Client: My target is a bacterial anti-sigma factor antagonist: MEVDERKENGITILVLKGRLDSNTSDQFGEKLYSLIQAGENKLVLDLGGVDYISSAGLRVIIKSVKDLKRIDGQLCLCSMKDYIREIFDLSGIATILPIHPTLEESLHAL

My starting nanobody is: QVQLVESGGGLVQVGGSLRLSCVVSGSISITSFMGWYRQAPGKRREMVADILNEVLPEYAGSVKGRFTISRDNAKKTSYLQMNNVKPEDTGVYYCRLEQDGDYWGQGTQVTVSS

A model of the two together, with the target as the first chain:
Amino acid sequence: MEVDERKENGITILVLKGRLDSNTSDQFGEKLYSLIQAGENKLVLDLGGVDYISSAGLRVIIKSVKDLKRIDGQLCLCSMKDYIREIFDLSGIATILPIHPTLEESLHAL
Amino acid sequence: QVQLVESGGGLVQVGGSLRLSCVVSGSISITSFMGWYRQAPGKRREMVADILNEVLPEYAGSVKGRFTISRDNAKKTSYLQMNNVKPEDTGVYYCRLEQDGDYWGQGTQVTVSS
């Protein structure tokens, strides 16, 4: 899985490509944790390139929502393919963080 | 005050089946993991299976294809269906609820005999 990091107006953008599964989620979780510990409090995950997500991947996202809440920060998701969005809807995760169709909309929400 | 109570443990013959249940008293978060862990004598507690909400199970490699985790949020219950059990499945099985805290049951003994 590839992660491209950008920053715009105090917002850190992570563009993911590939699979967020048990083989990739630990390393991604470590990256999110280090950004949050460094004080990054406005994060957007662009999931447009994500083809698959497992419960291990969702655990990392849930943990990051909670970690950001502790520092009064926010996490937004954007750009999901329909079948990936359905996983978030069925798991109930869509109720705990903002999900937008486009990166632009997530940036305006932060 | 969240409490977890396991049931369904006991003696089962090699190749047999057993179903464990875990009932939660108290609140369950809409995004929570329920899981089953086990501990054999002299070994560390290890994950057997967990499930996010009712939809995304994961399994330890040693139990894939033999065990099935499920969860009924309306009944606040998780289930572990153990099929084709092996001697190495012997141990104390613990239910786990992971949400804003980390909650464990008291454990239920499963003994696989030939």

How does it sit?

Consultant: Mostly against the target's helices. With each chain numbered sequentially, binder Thr31 and Phe33 in CDR1 touch target Ile93, Ile96, Arg59 and Ile62. CDR2 reaches target Ser55, Leu58, Ile62, Leu90 and Ser91, while CDR3 meets target Arg59 and Lys66. All structures and binding effects here are model predictions, not experimental findings.

Client: Take the start as the current lead. What if binder asparagine 53 goes to glutamine and valine 55 to asparagine?

Consultant: That is predicted to weaken binding sharply. In CDR2, Asn53 hydrogen-bonds to the backbone of target Leu90 and Ser91, and Val55 rests against both. Longer reach or added polarity may spoil that fit, but the variant has no reliable pose.

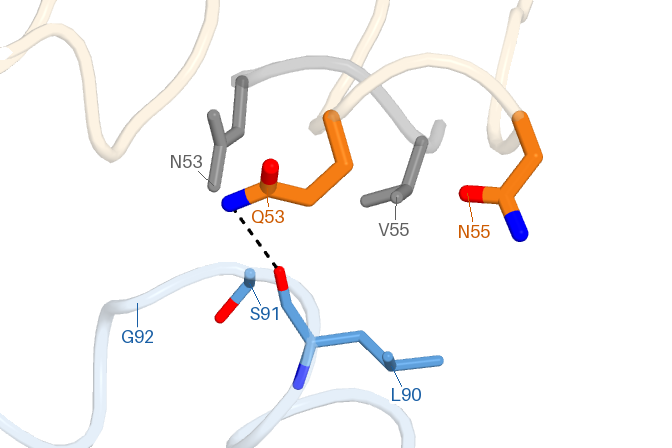
Asparagine 53 to glutamine and valine 55 to asparagine near target Leu90 and Ser91, with old side chains gray, new ones orange and target residues blue. Each close-up shows one of several predicted models, with close polar atoms joined by dashes; the description keeps to bonds found in a majority of the models.

Client: And asparagine 53 to valine alone?

Consultant: It ranks lower. Its placement is uncertain, but valine's side chain cannot hydrogen-bond to the target backbone, which probably explains the loss.

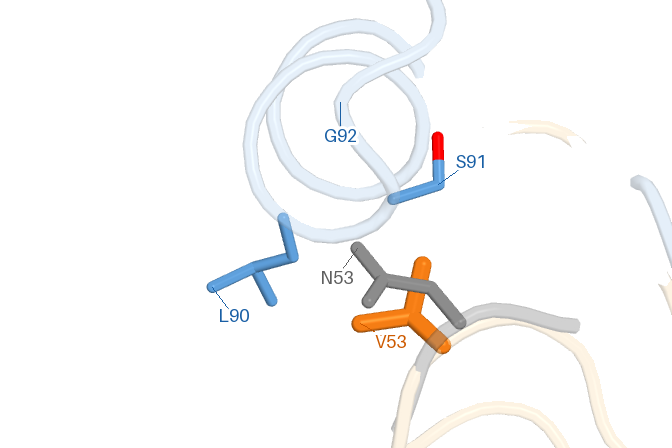
Asparagine 53 to valine near target Leu90, Ser91 and Gly92.

Client: What about leucine 52 to methionine, asparagine 53 to aspartate and glutamine 99 to arginine?

Consultant: Computed binding goes down steeply, with no dependable pose. Leu52 ordinarily contacts target Leu58, Ile62 and Ser91, and Gln99 makes a backbone hydrogen bond with target Lys66. Aspartate lacks asparagine's donor group, and arginine might repel that lysine, but the effects are inseparable.

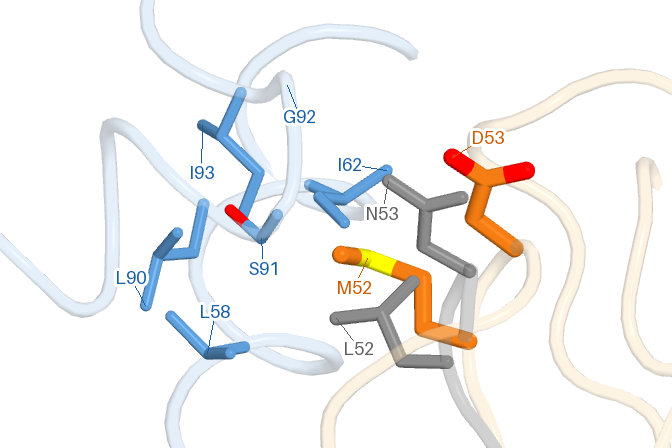
Leucine 52 to methionine and asparagine 53 to aspartate near target Leu58, Ile62 and Ser91.

Client: Phenylalanine 33 to glutamine, with asparagine 53 to leucine?

Consultant: The pair is expected to reduce affinity. It removes both the ring lying against target Arg59 and Ile62 and the amide bonding to the target backbone. Either could matter; the resulting pose is unclear.

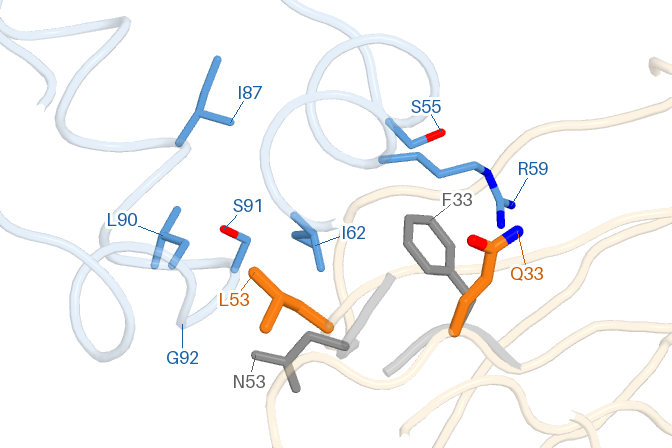
Phenylalanine 33 to glutamine and asparagine 53 to leucine, overlaid on the earlier pose, near target Arg59, Ile62 and Ser91.

Client: Suppose aspartate 50 goes to asparagine, asparagine 53 to threonine and valine 55 to isoleucine.

Consultant: That variant ranks far lower and cannot be placed confidently. Neutralizing Asp50 in CDR2 forfeits its salt bridge with target Arg59, though the changes facing target Leu90 and Ser91 may contribute too.

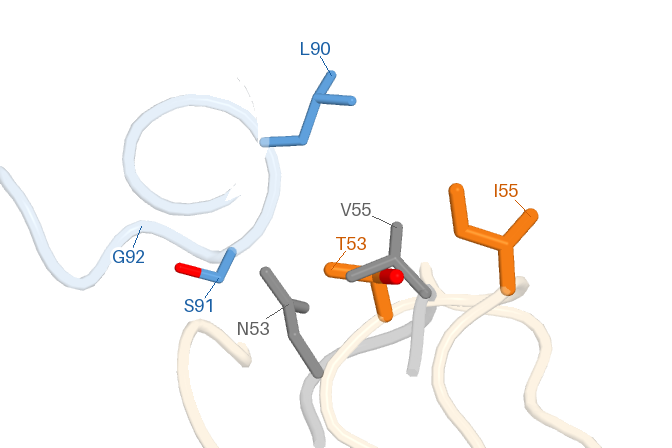
Asparagine 53 to threonine and valine 55 to isoleucine near target Leu90 and Ser91.

Client: How about threonine 31 to isoleucine, glutamate 58 to tryptophan and glutamate 98 to aspartate?

Consultant: Together they are predicted to strengthen binding, making this the current lead. Glu58 in CDR2 hydrogen-bonds to target Ser55; tryptophan instead bonds to the backbone of target Ile53 and covers target Ser54, Ser55 and Leu58. Asp98 keeps the salt bridge to target Arg59, and Ile31 only grazes the region around target Ile93. Binder Asp50 gains a hydrogen bond to target Ser55, while binder Leu52 leaves target Leu58 and Ile62. The broad ring may help, but this variant doesn't isolate it.

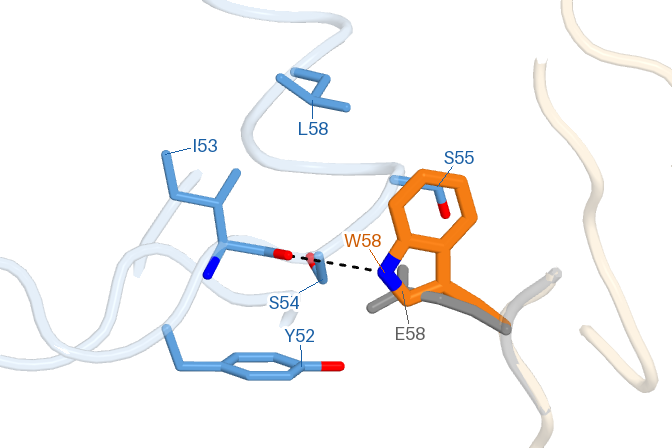
Glutamate 58 to tryptophan, with the old binder overlaid on the new pose, near target Ile53, Ser55 and Leu58.

Client: Then arginine 96 to lysine and aspartate 98 to proline?

Consultant: Predicted binding falls heavily, and no clear pose emerges. Lysine retains the positive charge that Arg96 holds near target Arg59, while proline removes a salt bridge to that residue and may distort CDR3.

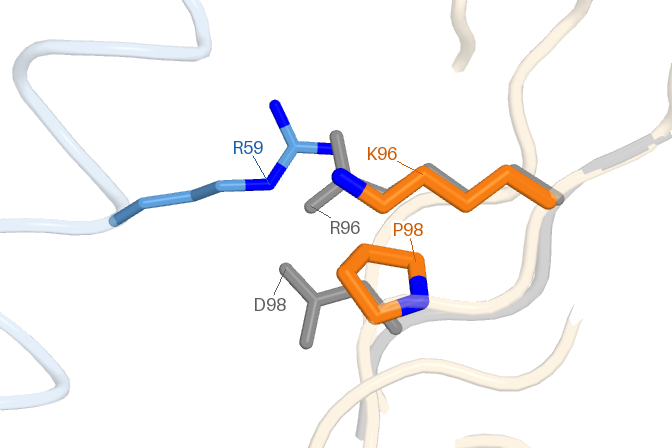
Arginine 96 to lysine and aspartate 98 to proline, overlaid on the earlier pose, near target Arg59.

Client: Leucine 52 to asparagine?

Consultant: Expect greatly reduced affinity. Leu52 sits against target Ser91, with hydrophobic residues nearby. The pose is unresolved, but a polar amide probably suits those surroundings poorly.

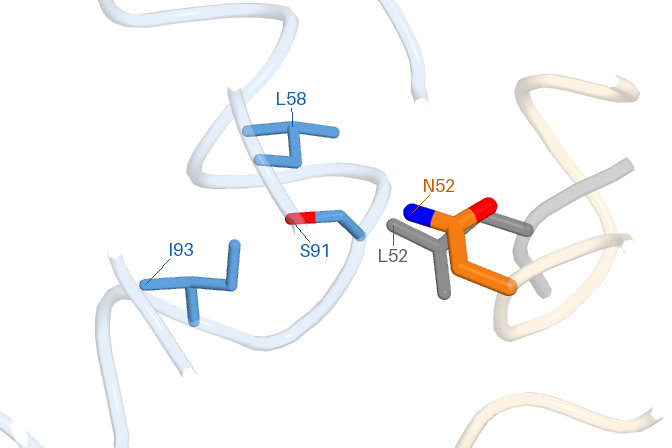
Leucine 52 to asparagine near target Leu58, Ser91 and Ile93.

Client: Isoleucine 30 to proline, plus leucine 56 to tyrosine?

Consultant: This ranks higher and becomes the current lead. Position 30 in CDR1 has no persistent target contact either way. In CDR2, Leu56 touches target Ile87, Leu90 and Ser91, whereas tyrosine keeps only Ile87. Elsewhere, binder Leu52, Asn53 and Trp58 gain packing against target Ile93, Ser91 and Ile87, respectively. The loops may settle better, though neither mutation can be credited alone.

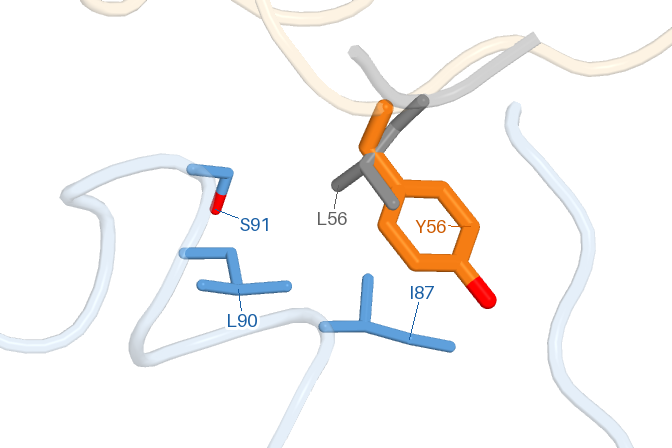
Leucine 56 to tyrosine near target Ile87, Leu90 and Ser91.

Client: What of aspartate 50 to methionine and tyrosine 56 to alanine?

Consultant: They are predicted to weaken binding substantially, leaving the pose uncertain. Methionine cannot replace aspartate's polar bonds to target Ser55 and Arg59, and alanine is probably too small to cover target Ile87.

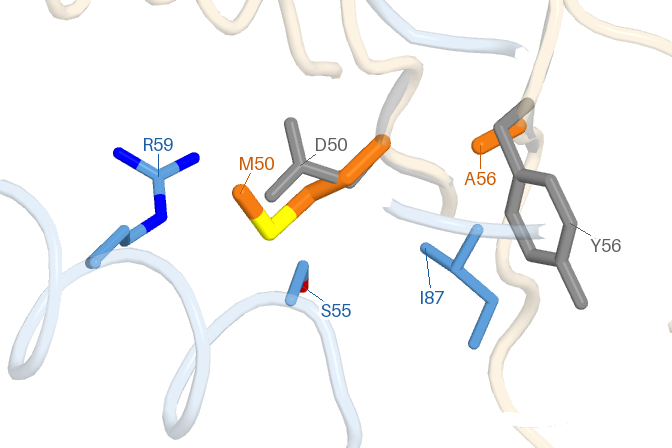
Aspartate 50 to methionine and tyrosine 56 to alanine, overlaid on the earlier pose, near target Ser55, Arg59 and Ile87.

Client: Aspartate 50 to tyrosine, with glutamine 99 to phenylalanine?

Consultant: The variant ranks much lower, without a trustworthy pose. Gln99 bonds to target Lys66 through backbone, so losing Asp50's charge beside target Arg59 seems the likelier cause, though that isn't isolated.

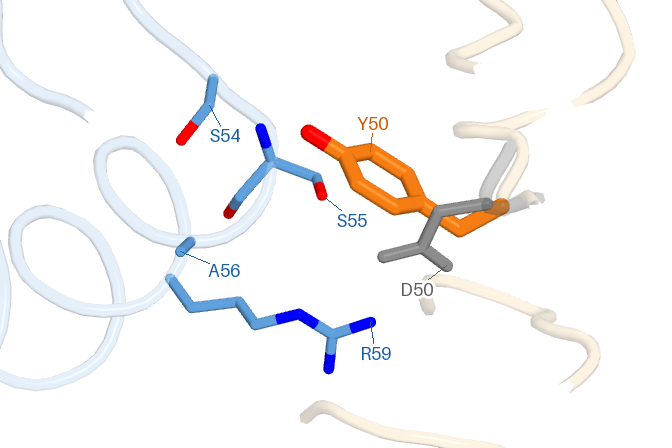
Aspartate 50 to tyrosine, overlaid on the earlier pose, near target Ser55 and Arg59.

Client: And aspartate 98 to tryptophan?

Consultant: It is expected to enhance affinity, and is carried forward as the current lead. The salt bridge to target Arg59 disappears, but the ring lies against that arginine and reaches target Ile62. This broader cover apparently outweighs both the lost charge pair and the packing that binder Ile31 and Asn53 give up on target Gly92 and Ser91.

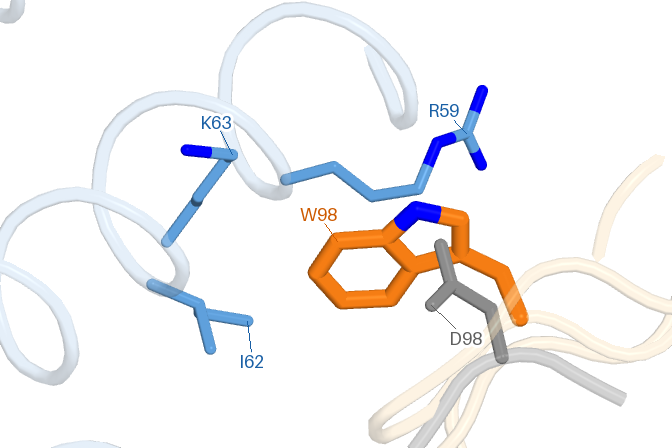
Aspartate 98 to tryptophan near target Arg59, Ile62 and Lys63.

Client: Leucine 52 to arginine, together with tyrosine 56 to threonine?

Consultant: Computed binding drops a long way, and the placement is unreliable. A long, charged side chain replaces the leucine against target Ser91, and a small one replaces the ring on target Ile87. Either might be responsible.

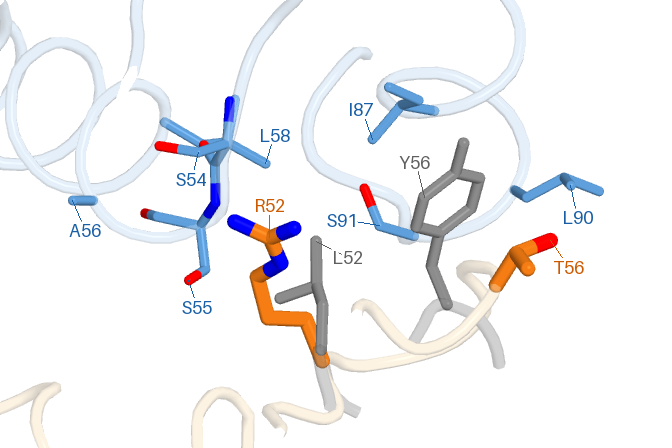
Leucine 52 to arginine and tyrosine 56 to threonine, overlaid on the earlier pose, near target Leu58, Ile87 and Ser91.

Client: What does leucine 52 to arginine do by itself?

Consultant: It also ranks far lower, with no settled pose, so this mutation suffices for a large loss. Together with the asparagine result, that suggests the site beside target Ser91 prefers a nonpolar side chain.

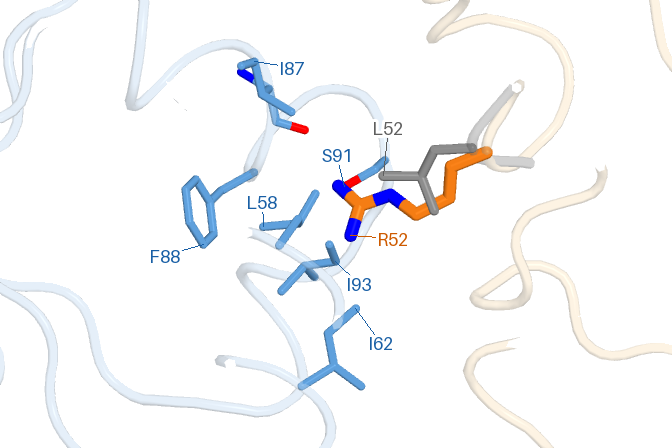
Leucine 52 to arginine, overlaid on the earlier pose, near target Leu58, Ser91 and Ile93.

Client: Aspartate 50 to glycine and aspartate 100 to glutamate?

Consultant: A large reduction in affinity is expected, and the pose is doubtful. Glycine removes the side chain engaging target Ser55 and Arg59. In CDR3, glutamate keeps the charge with which Asp100 pairs with target Lys66, but its extra length could also hurt.

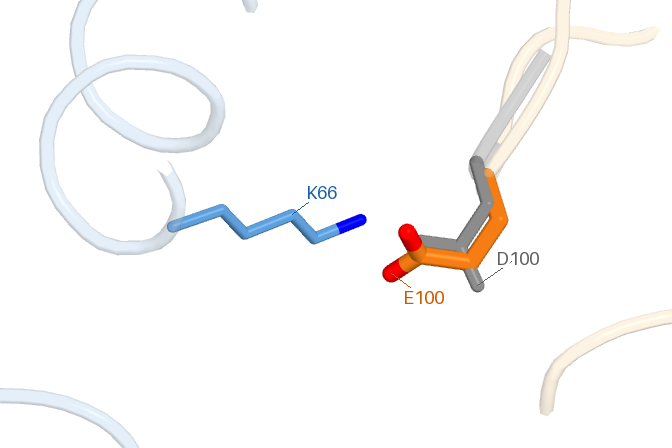
Aspartate 100 to glutamate, overlaid on the earlier pose, near target Lys66.

Client: What if tryptophan 58 returns to glutamate?

Consultant: Computed binding goes down markedly. Glutamate hydrogen-bonds to target Tyr52 and Ser55 and still touches target Ser54, but loses the bond to target Ile53 and the packing on target Leu58 and Ile87. Binder Asp50 also loses packing on target Ser55. The new polar bonds apparently cannot replace the ring's hydrophobic cover.

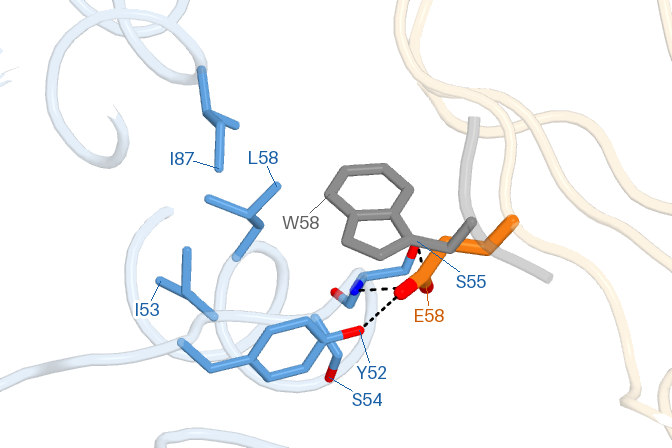
Tryptophan 58 to glutamate near target Tyr52, Ser55, Leu58 and Ile87.

Client: Asparagine 53 to glycine, with valine 55 to serine?

Consultant: That is predicted to weaken binding. Gly53 loses the hydrogen bond to target Ser91's backbone and makes no lasting contact, while Ser55 of the binder merely brushes target Leu90. Both seem too small to maintain this edge.

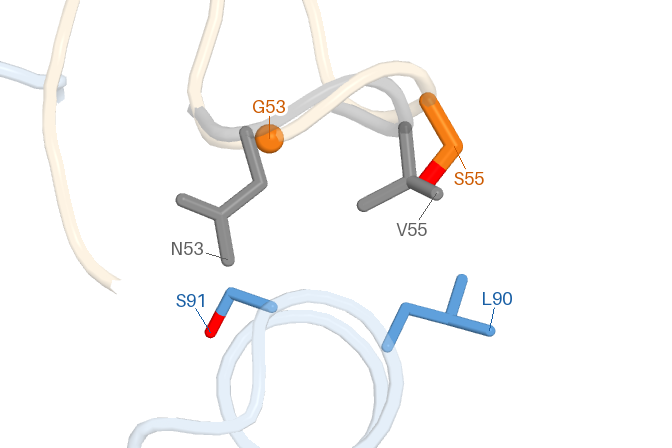
Asparagine 53 to glycine and valine 55 to serine near target Leu90 and Ser91.

Client: And tryptophan 98 to glutamate?

Consultant: It ranks much lower. The salt bridge to target Arg59 returns and binder Ile31 regains target Gly92, but contact with target Ile62 goes. As with aspartate, charge pairing seems worth less here than aromatic packing.

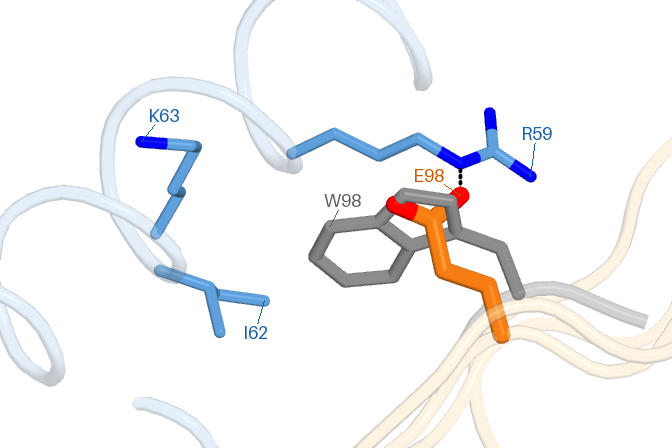
Tryptophan 98 to glutamate near target Arg59, Ile62 and Lys63.

Client: Which design is best overall?

Consultant: The one carrying Pro30, Ile31, Tyr56, Trp58 and Trp98. It ranks far above the start, with a confidently predicted interface. Its sequence is: QVQLVESGGGLVQVGGSLRLSCVVSGSISPISFMGWYRQAPGKRREMVADILNEVYPWYAGSVKGRFTISRDNAKKTSYLQMNNVKPEDTGVYYCRLWQDGDYWGQGTQVTVSS

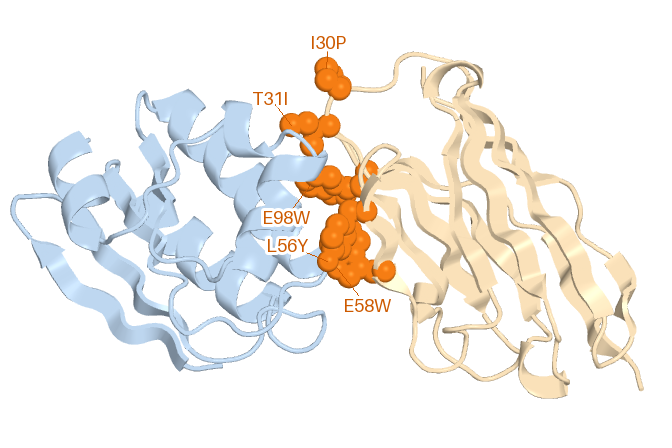
The final complex, with the target pale blue, the binder pale orange and side chains differing from the start as orange spheres.

Client: So what does this target want from a binder?

Consultant: The predictions favor broad aromatic packing around a few polar anchors. Single mutations support binder Trp58 over target Leu58 and Ile87, Trp98 over target Arg59 and Ile62, nonpolar Leu52 against target Ser91, and Asn53 bonding to that serine's backbone.

Binder Asp50, engaging target Ser55 and Arg59, also looks worth keeping: every replacement ranks far lower, though always alongside other mutations. Evidence is similarly indirect for binder Phe33 against target Arg59 and Ile62, Val55 on target Leu90, Tyr56 on target Ile87, and Asp100 pairing with target Lys66.

The predictions argue against polar or charged side chains at binder position 52, removing the amide at 53, neutralizing 50, and trading either tryptophan for an acid, even when that adds hydrogen bonds or a salt bridge.